Designing a nanobody against flagellar protein FliS

Our target was FliS, a bacterial chaperone for flagellin. The site was a largely helical surface where hydrophobic side chains lay among charged ones, with a loop at its edge.

The target sequence: MKSDGKVPSYLEQEVMSWSKEKIILKMYDLFIVSCKRGDVPKMSRVLVELMGSLNFEYEETATRLYRLYEYCQRCIFQRRFDEALNIIQELRSSWAKAFNLE

The starting nanobody, 125 residues long: QVQLQESGGGLVQAGGSLRLSCAASGRTDSIKFMGWFRQAPGKEREFVATILLSIELTYYTDSVKGRFTISRDNAKNTVYLQMNSLKPDDTAVYYCAAVRRWIYRPEDAESYDYWGQGTQVTVSS

A model of the two together, with the target as the first chain:
Amino acid sequence: MKSDGKVPSYLEQEVMSWSKEKIILKMYDLFIVSCKRGDVPKMSRVLVELMGSLNFEYEETATRLYRLYEYCQRCIFQRRFDEALNIIQELRSSWAKAFNLE
Amino acid sequence: QVQLQESGGGLVQAGGSLRLSCAASGRTDSIKFMGWFRQAPGKEREFVATILLSIELTYYTDSVKGRFTISRDNAKNTVYLQMNSLKPDDTAVYYCAAVRRWIYRPEDAESYDYWGQGTQVTVSS
Repeated sequence: MKSDGKVPSYLEQEVMSWSKEKIILKMYDLFIVSCKRGDVPKMSRVLVELMGSLNFEYEETATRLYRLYEYCQRCIFQRRFDEALNIIQELRSSWAKAFNLE
Repeated sequence: QVQLQESGGGLVQAGGSLRLSCAASGRTDSIKFMGWFRQAPGKEREFVATILLSIELTYYTDSVKGRFTISRDNAKNTVYLQMNSLKPDDTAVYYCAAVRRWIYRPEDAESYDYWGQGTQVTVSS
């Protein structure tokens, strides 16, 4: 849901409830921190949880995200951290904007 | 099946601290989320904190942020709730909860399949 700039109810809902979108954003942040530390086991566990969180009721979006997360897995095991980091940072930005998070 | 056993509740003065423990047994390798809820007399059960075990990602209700910390013991199937700067309003029965699947609303009690018996926390003024 996008903010239209005049409704503060999103802030009230954010305080009163916790949503999947906030969990996903926190997982992106955890990946980014882990990536900067070179912590491959943590990065891999985060990607597994991101893949496990996908709702294939929305098949097209879920499949695209799954492929991106799977590609990131291959990148980190090949020590191509900057490539995986760029993907996750772009996804984080898109999630934060799309759901008015931060 | 998963069984949960809370411990560590008791009576404490305002400003004090308590540490709750929740020991899990049974099919613990598949638990995704473990969390704490509380219920004061005459009120509905409310969310306190949850942890996504595999990556130790934590979330808190606003009224406990900065005072409560949820954590896990990597060597044991135990989750802790460290409660600092306790207030009389924190008085409640605290329940441990767990679920073996991904959930979208971890703040909702209905998301969790397994529950402990509860442990009483009483904060005197």

All structures and binding outcomes here were computed rather than measured. Numbering runs sequentially along each chain, without an antibody scheme.

At the start, the binder surrounded target E49 with K32 from CDR1, L52, S54 and I55 from CDR2, and W102 from CDR3. Binder L57, Y59, Y104 and P106 rested against target K26, W18, K20 and I23, respectively. Each step edited the best binder so far, which we will call the parent sequence.

1. Upon editing I to Y at position 55 and E to R at position 107, the complex was predicted to form far less readily. In the parent, I55 nestled against target M27, L30, R45, V46 and E49, while E107 in CDR3 grazed target S17 and S19. The variant could not be placed reliably, so crowding by tyrosine and the charge reversal both remained possible causes.

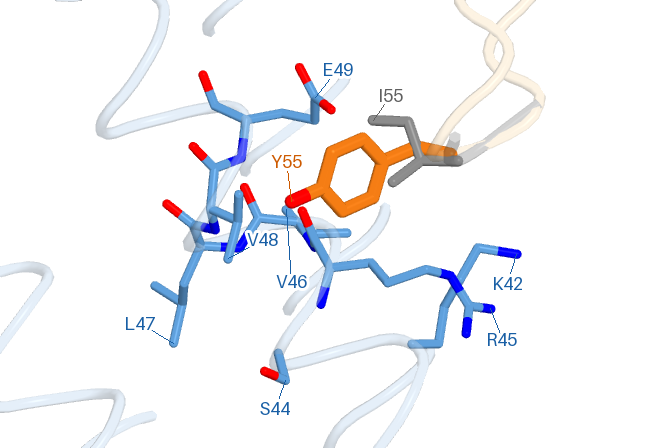
I to Y at position 55, overlaid on the parent's pose, with the old side chain gray, the new one orange, and target residues including R45, V46 and E49 blue. In every panel, a dashed line is a polar contact in that particular model; some don't hold up in repeat predictions, and the text doesn't count them.

2. For this binder, L to Y at position 57 with E to S at position 107 greatly hindered predicted binding. L57 had leaned on target K26, and E107 had skimmed the site's edge. No dependable arrangement emerged to show whether the added ring or the lost charge mattered more.

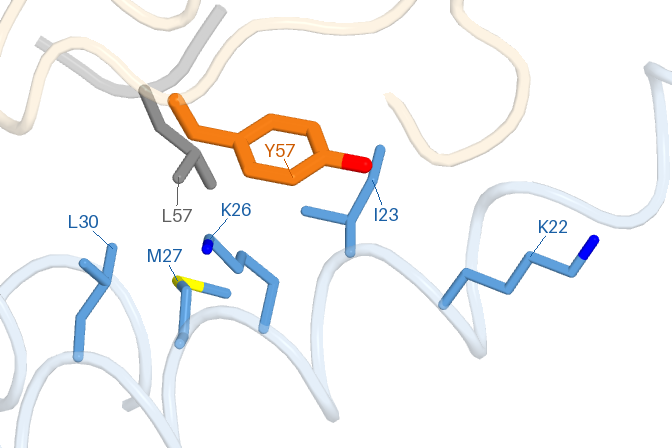
L to Y at position 57, near target I23, K26 and M27.

3. With I to S at position 55 and L to T at position 57 installed, the nanobody was modelled as a far inferior binder. Its placement became uncertain. Small polar side chains probably could not replace the hydrocarbon that had covered target K26, M27, L30 and V46.

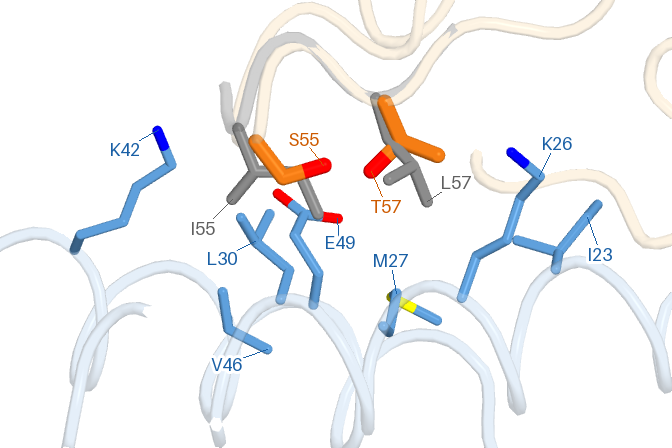
I to S at position 55 and L to T at position 57, overlaid on the parent's pose near target K26, M27 and L30.

4. In terms of predicted binding, W to H at position 102 with P to W at position 106 was a large setback from the parent sequence. Histidine still reached target G52 and S53, but lost tryptophan's contacts with I23 and M27 and its hydrogen bonds to E49. Binder W106 kept proline's contact with target I23 and added M27, which binder I55 no longer touched. A large ring at 106 apparently could not replace the one at 102.

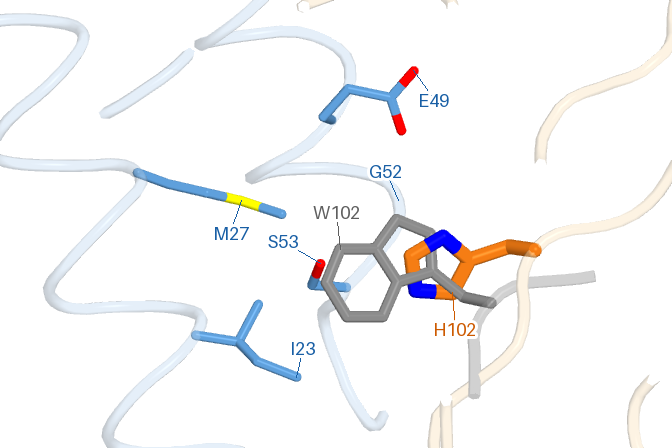
W to H at position 102, among target I23, M27, E49, G52 and S53.

5. The variant with L to F at position 57 and P to G at position 106 showed sharply reduced computed binding. Phenylalanine kept target K26 and added I23, whereas glycine gave up I23 and only brushed W18. Binder W102 gained target K20, but binder I55 lost target E49. Glycine may have loosened CDR3 while removing hydrophobic surface, though neither edit was tested alone.

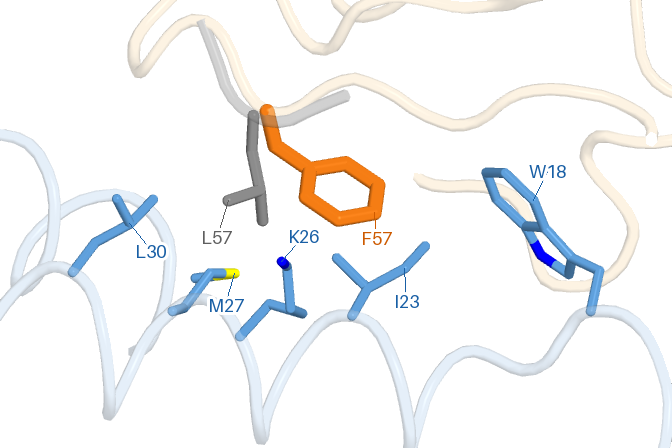
L to F at position 57, beside target I23 and K26.

6. The predicted verdict on S to A at position 54 with Y to K at position 59 was reduced binding. Alanine preserved the backbone hydrogen bond to target R45 and touched E49, but lacked the hydroxyl that had bonded to that glutamate. Lysine lay against target W18, as tyrosine had. Either the missing bond or the missing aromatic ring could have been responsible.

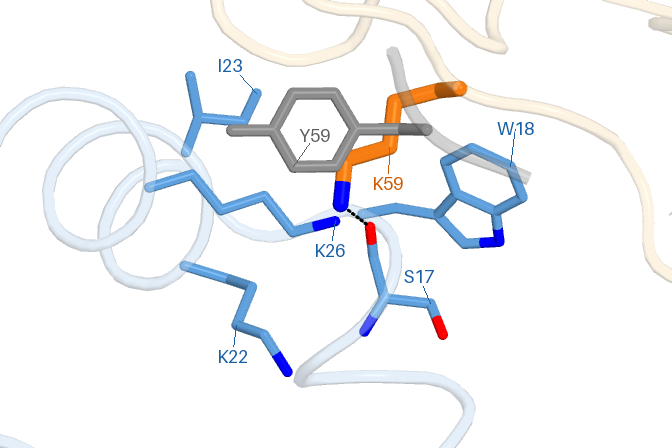
Y to K at position 59, near target W18, K22 and K26.

7. Upon editing S to G at position 54, I to F at position 55 and Y to K at position 59, the modelled complex formed much less readily. These residues had supplied hydrogen bonds to target R45 and E49, cover for the patch around L30, and contact with W18. Without a trustworthy structure for the variant, the cause stayed unresolved.

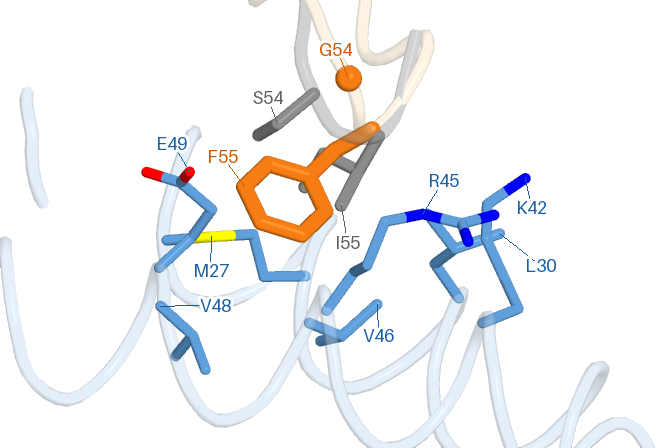
I to F at position 55 and S to G at position 54, overlaid on the parent's pose near target L30, R45 and E49.

8. For this binder, K to L at position 32 with Y to K at position 104 hindered predicted binding. Uncharged leucine could not keep the salt bridge to target E49. At 104, tyrosine's packing against target K20 gave way to a hydrogen bond between backbones. Binder W102 gained contact with that lysine but lost its bond to the target E49 backbone, while L52 lost target E49 and S54 its bond to target R45. The salt bridge may have helped organize those neighbours.

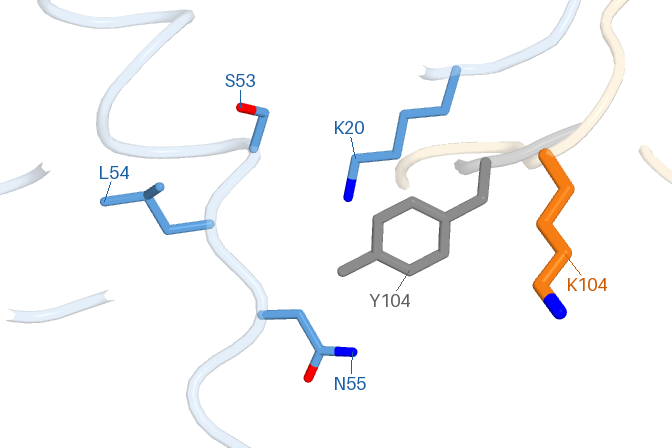
Y to K at position 104, near target K20 and S53.

9. With W to Y at position 102 and E to A at position 107 installed, the nanobody was expected to be a much poorer binder. It found no convincing position on FliS. Tyrosine perhaps could not span target I23, M27, G52 and S53 while bonding to E49 as tryptophan had, but the glutamate near target S17 and S19 was gone too.

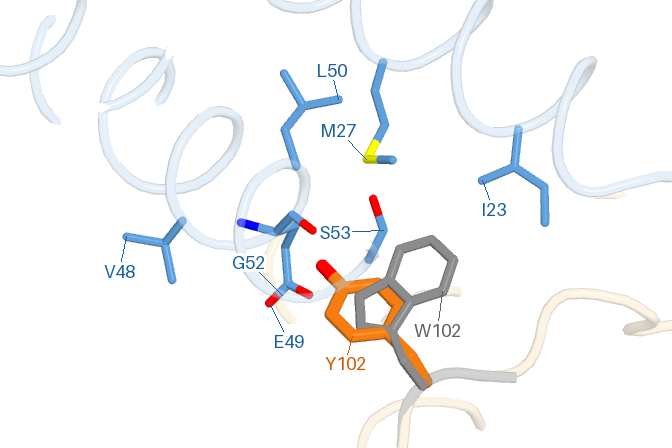
W to Y at position 102, overlaid on the parent's pose near target I23, M27 and E49.

10. In terms of computed binding, I to V at position 55 with E to P at position 107 fell far behind the parent sequence. The shorter valine retained target L30, R45 and V46 but missed M27 and E49. Proline lost glutamate's light touch on target S17 and S19, and may also have constrained CDR3 unfavourably.

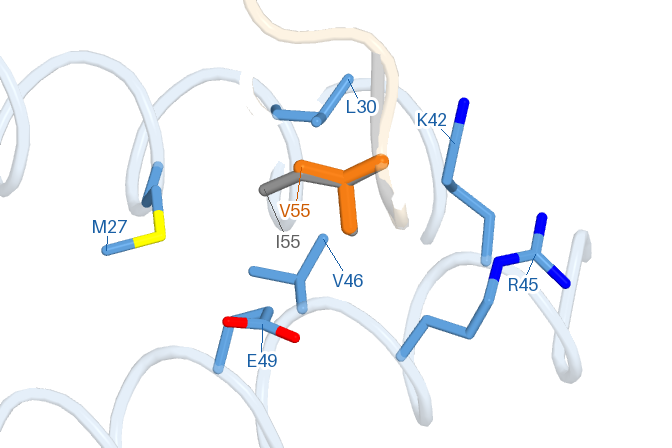
I to V at position 55, facing target M27, L30, R45 and V46.

11. The variant with L to D at position 52, S to T at position 54 and W to T at position 102 showed greatly reduced predicted binding. Each original residue had contacted target E49, and the variant had no reliable placement. Aspartate plausibly repelled that glutamate, while threonine at 102 offered little of tryptophan's broad surface.

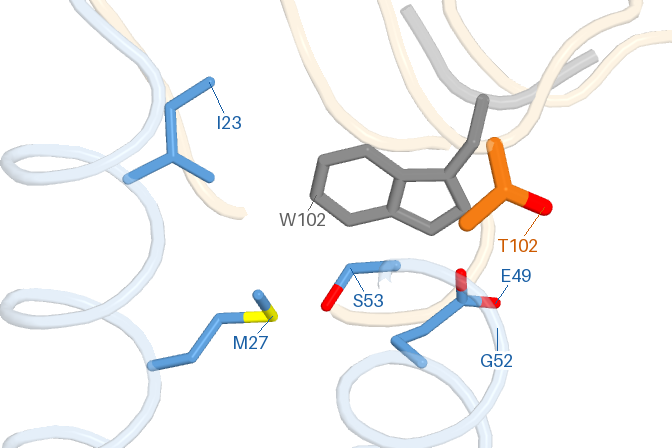
W to T at position 102, overlaid on the parent's pose near target M27, E49 and G52.

12. The computed verdict on Y to H at position 59 with E to K at position 107 was much weaker binding. Histidine kept target W18 and added a hydrogen bond to K26, while lysine grazed target V15 and W18 instead of S17 and S19. These contacts did not explain the drop. Possibly a positive charge was unwelcome near the target's K20, K22 and K26.

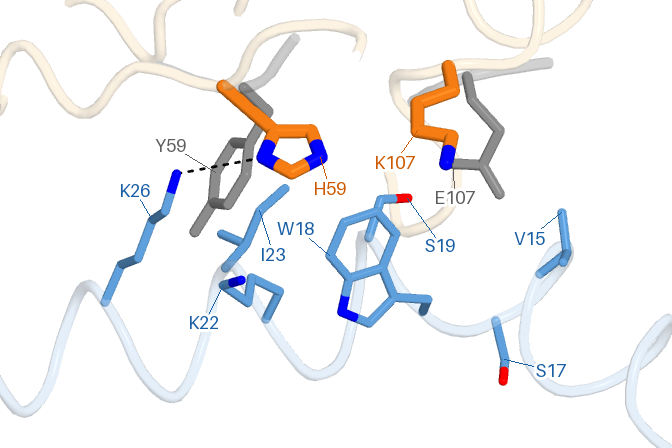
Y to H at position 59 and E to K at position 107, near target V15, W18 and K26.

13. Upon editing Y to M at position 59 and P to L at position 106, the complex was predicted to form more readily. Tyrosine had touched target W18 and proline target I23; now each replacement touched both. The backbone of binder Y60 also bonded to target W18. This shared hydrophobic cover seemingly outweighed losses at target E49, which no longer contacted binder L52 and I55 or bonded through its backbone to W102. Both edits entered the parent sequence.

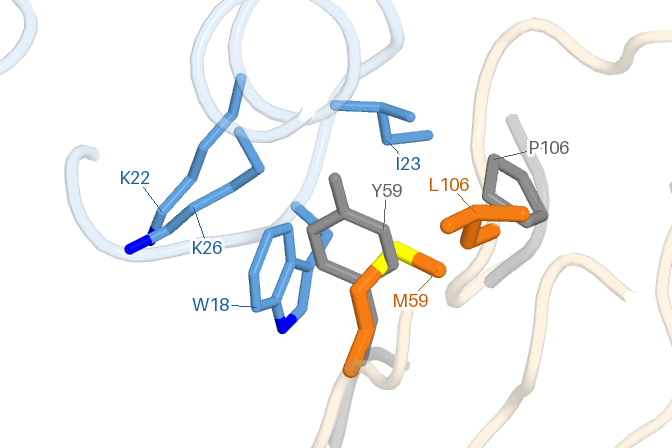
Y to M at position 59 and P to L at position 106, beside target W18 and I23.

14. For this binder, Y to N at position 104 with L to V at position 106 helped predicted binding. In the current parent, Y104 lay against target K20 and shared a backbone-to-backbone hydrogen bond with it. Asparagine kept the contact but bonded to that lysine differently. Valine retained target W18 and I23, and binder I55 regained target E49. The smaller pair may have let CDR3 settle more comfortably, and both were carried forward.

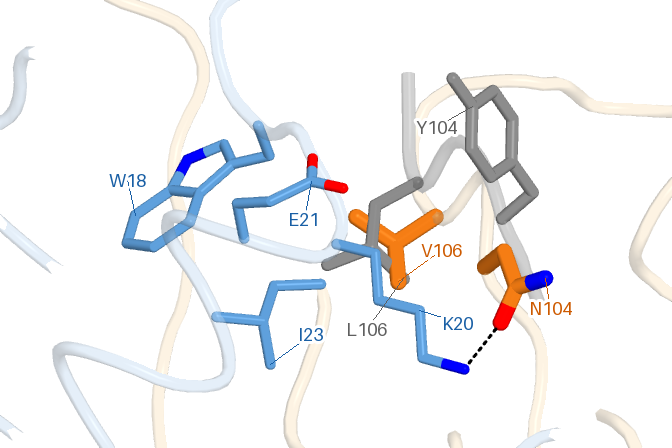
Y to N at position 104 and L to V at position 106, beside target W18, K20 and I23.

15. With M to Y at position 59 and E to A at position 107 installed, the nanobody was predicted to be a far inferior binder. By now E107 lay along target M16, S17 and W18, hydrogen bonding to S17 and W18; alanine merely touched W18. Tyrosine kept target I23 but exchanged W18 for K26, and binder Y60 lost its bond. New contacts from binder F47 and L57 did not compensate. Losing glutamate's hydrogen bonds seemed the likeliest cause.

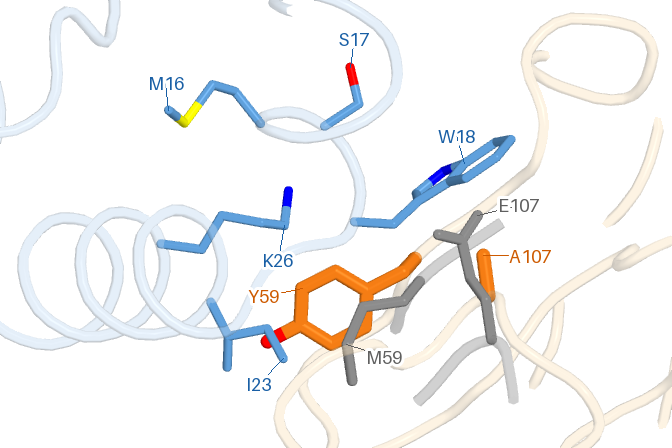
E to A at position 107 and M to Y at position 59, near target S17, W18, I23 and K26.

16. In terms of modelled binding, combining L to W at position 52, I to T at position 55 and V to L at position 106 was a large retreat from the parent sequence. Tryptophan added target I23, M27 and a hydrogen bond to E49, but threonine lost target L30 and R45. Leucine kept valine's partners, while binder N104 lost its bond to target K20. Bulk at 52 or polarity at 55 may have outweighed the added contacts.

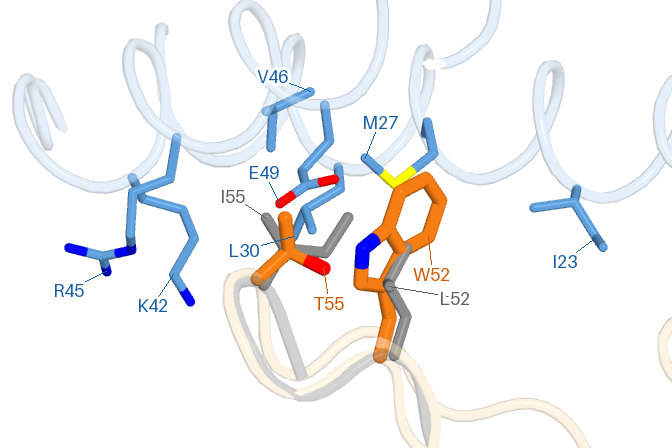
I to T at position 55 and L to W at position 52, among target I23, M27, L30 and E49.

17. The variant with K to R at position 32 and I to V at position 55 showed essentially unchanged predicted binding. Arginine preserved the salt bridge to target E49. Valine again missed target M27 and E49, but its backbone bonded to K42, and binder L57 reached target L30. Binder N104 now held target K20 only through the backbone. Gains and losses apparently balanced, suggesting that proline had been the larger problem in step 10. Neither edit was kept.

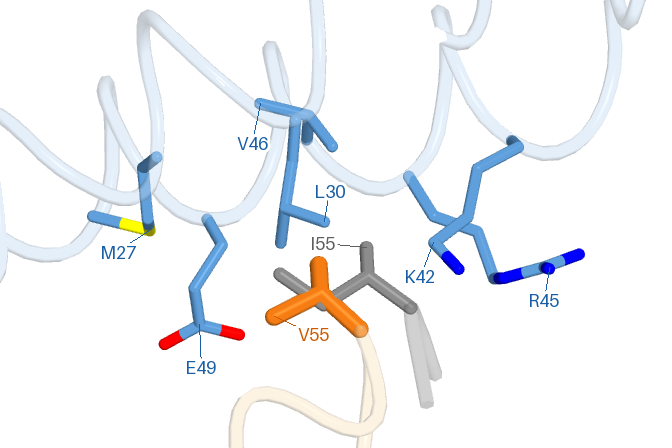
I to V at position 55, near target L30, K42, R45 and V46.

18. The predicted verdict on K to R at position 32, M to Y at position 59 and R to P at position 101 was improved binding. Arginine maintained the bridge to target E49, while tyrosine left target W18 to lie across S19, K22, I23 and K26. Binder L57 gained target M27, and binder Y60 lost its bond. N104 gained target W18 and traded its earlier K20 contacts for a bond between backbones. Position 101 in CDR3 made no lasting contact before or after, so any contribution was probably through loop shape or charge. All three edits were kept, with none isolated as the cause.

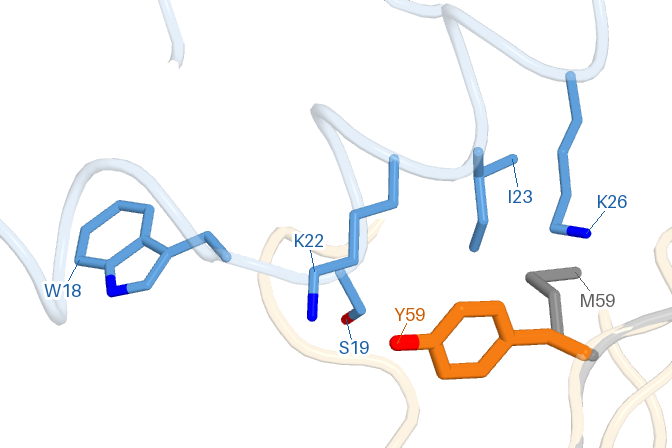
M to Y at position 59, beside target S19, K22, I23 and K26.

That step gave us the best design, with a confidently modelled interface and predicted binding far better than at the start. Its net edits were K to R at position 32, R to P at position 101, Y to N at position 104 and P to V at position 106, since position 59 had returned to tyrosine.

The final sequence: QVQLQESGGGLVQAGGSLRLSCAASGRTDSIRFMGWFRQAPGKEREFVATILLSIELTYYTDSVKGRFTISRDNAKNTVYLQMNSLKPDDTAVYYCAAVRPWINRVEDAESYDYWGQGTQVTVSS

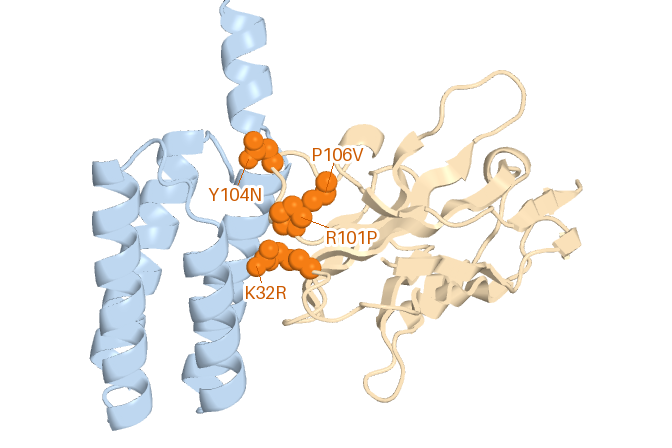
The whole final complex, with FliS pale blue, the binder pale orange, and side chains that differ from the start as orange spheres.

So what did FliS want from a binder? Because edits always came in groups, the lessons for single positions are inferences. Around target E49, the predictions favoured a positive side chain at binder position 32, serine's small hydroxyl at 54, and tryptophan at 102, which combined hydrogen bonding with broad packing. Over target M27, L30 and V46, they favoured aliphatic side chains at 52, 55 and 57, with valine tolerated in place of I55 in one setting.

Along target W18 to K26, the predictions favoured a medium-sized hydrophobic residue at binder position 106, asparagine at 104, and tyrosine or methionine at 59 depending on the surrounding sequence. They also favoured keeping E107, which finished hydrogen bonded to target S19. It looked marginal at first, yet every variant that replaced it was predicted to bind far worse. The changes they disfavoured were aromatic or polar replacements at 52, 55 and 57, smaller residues at 102, glycine or tryptophan at 106, and removal of the binder's polar partners for target E49.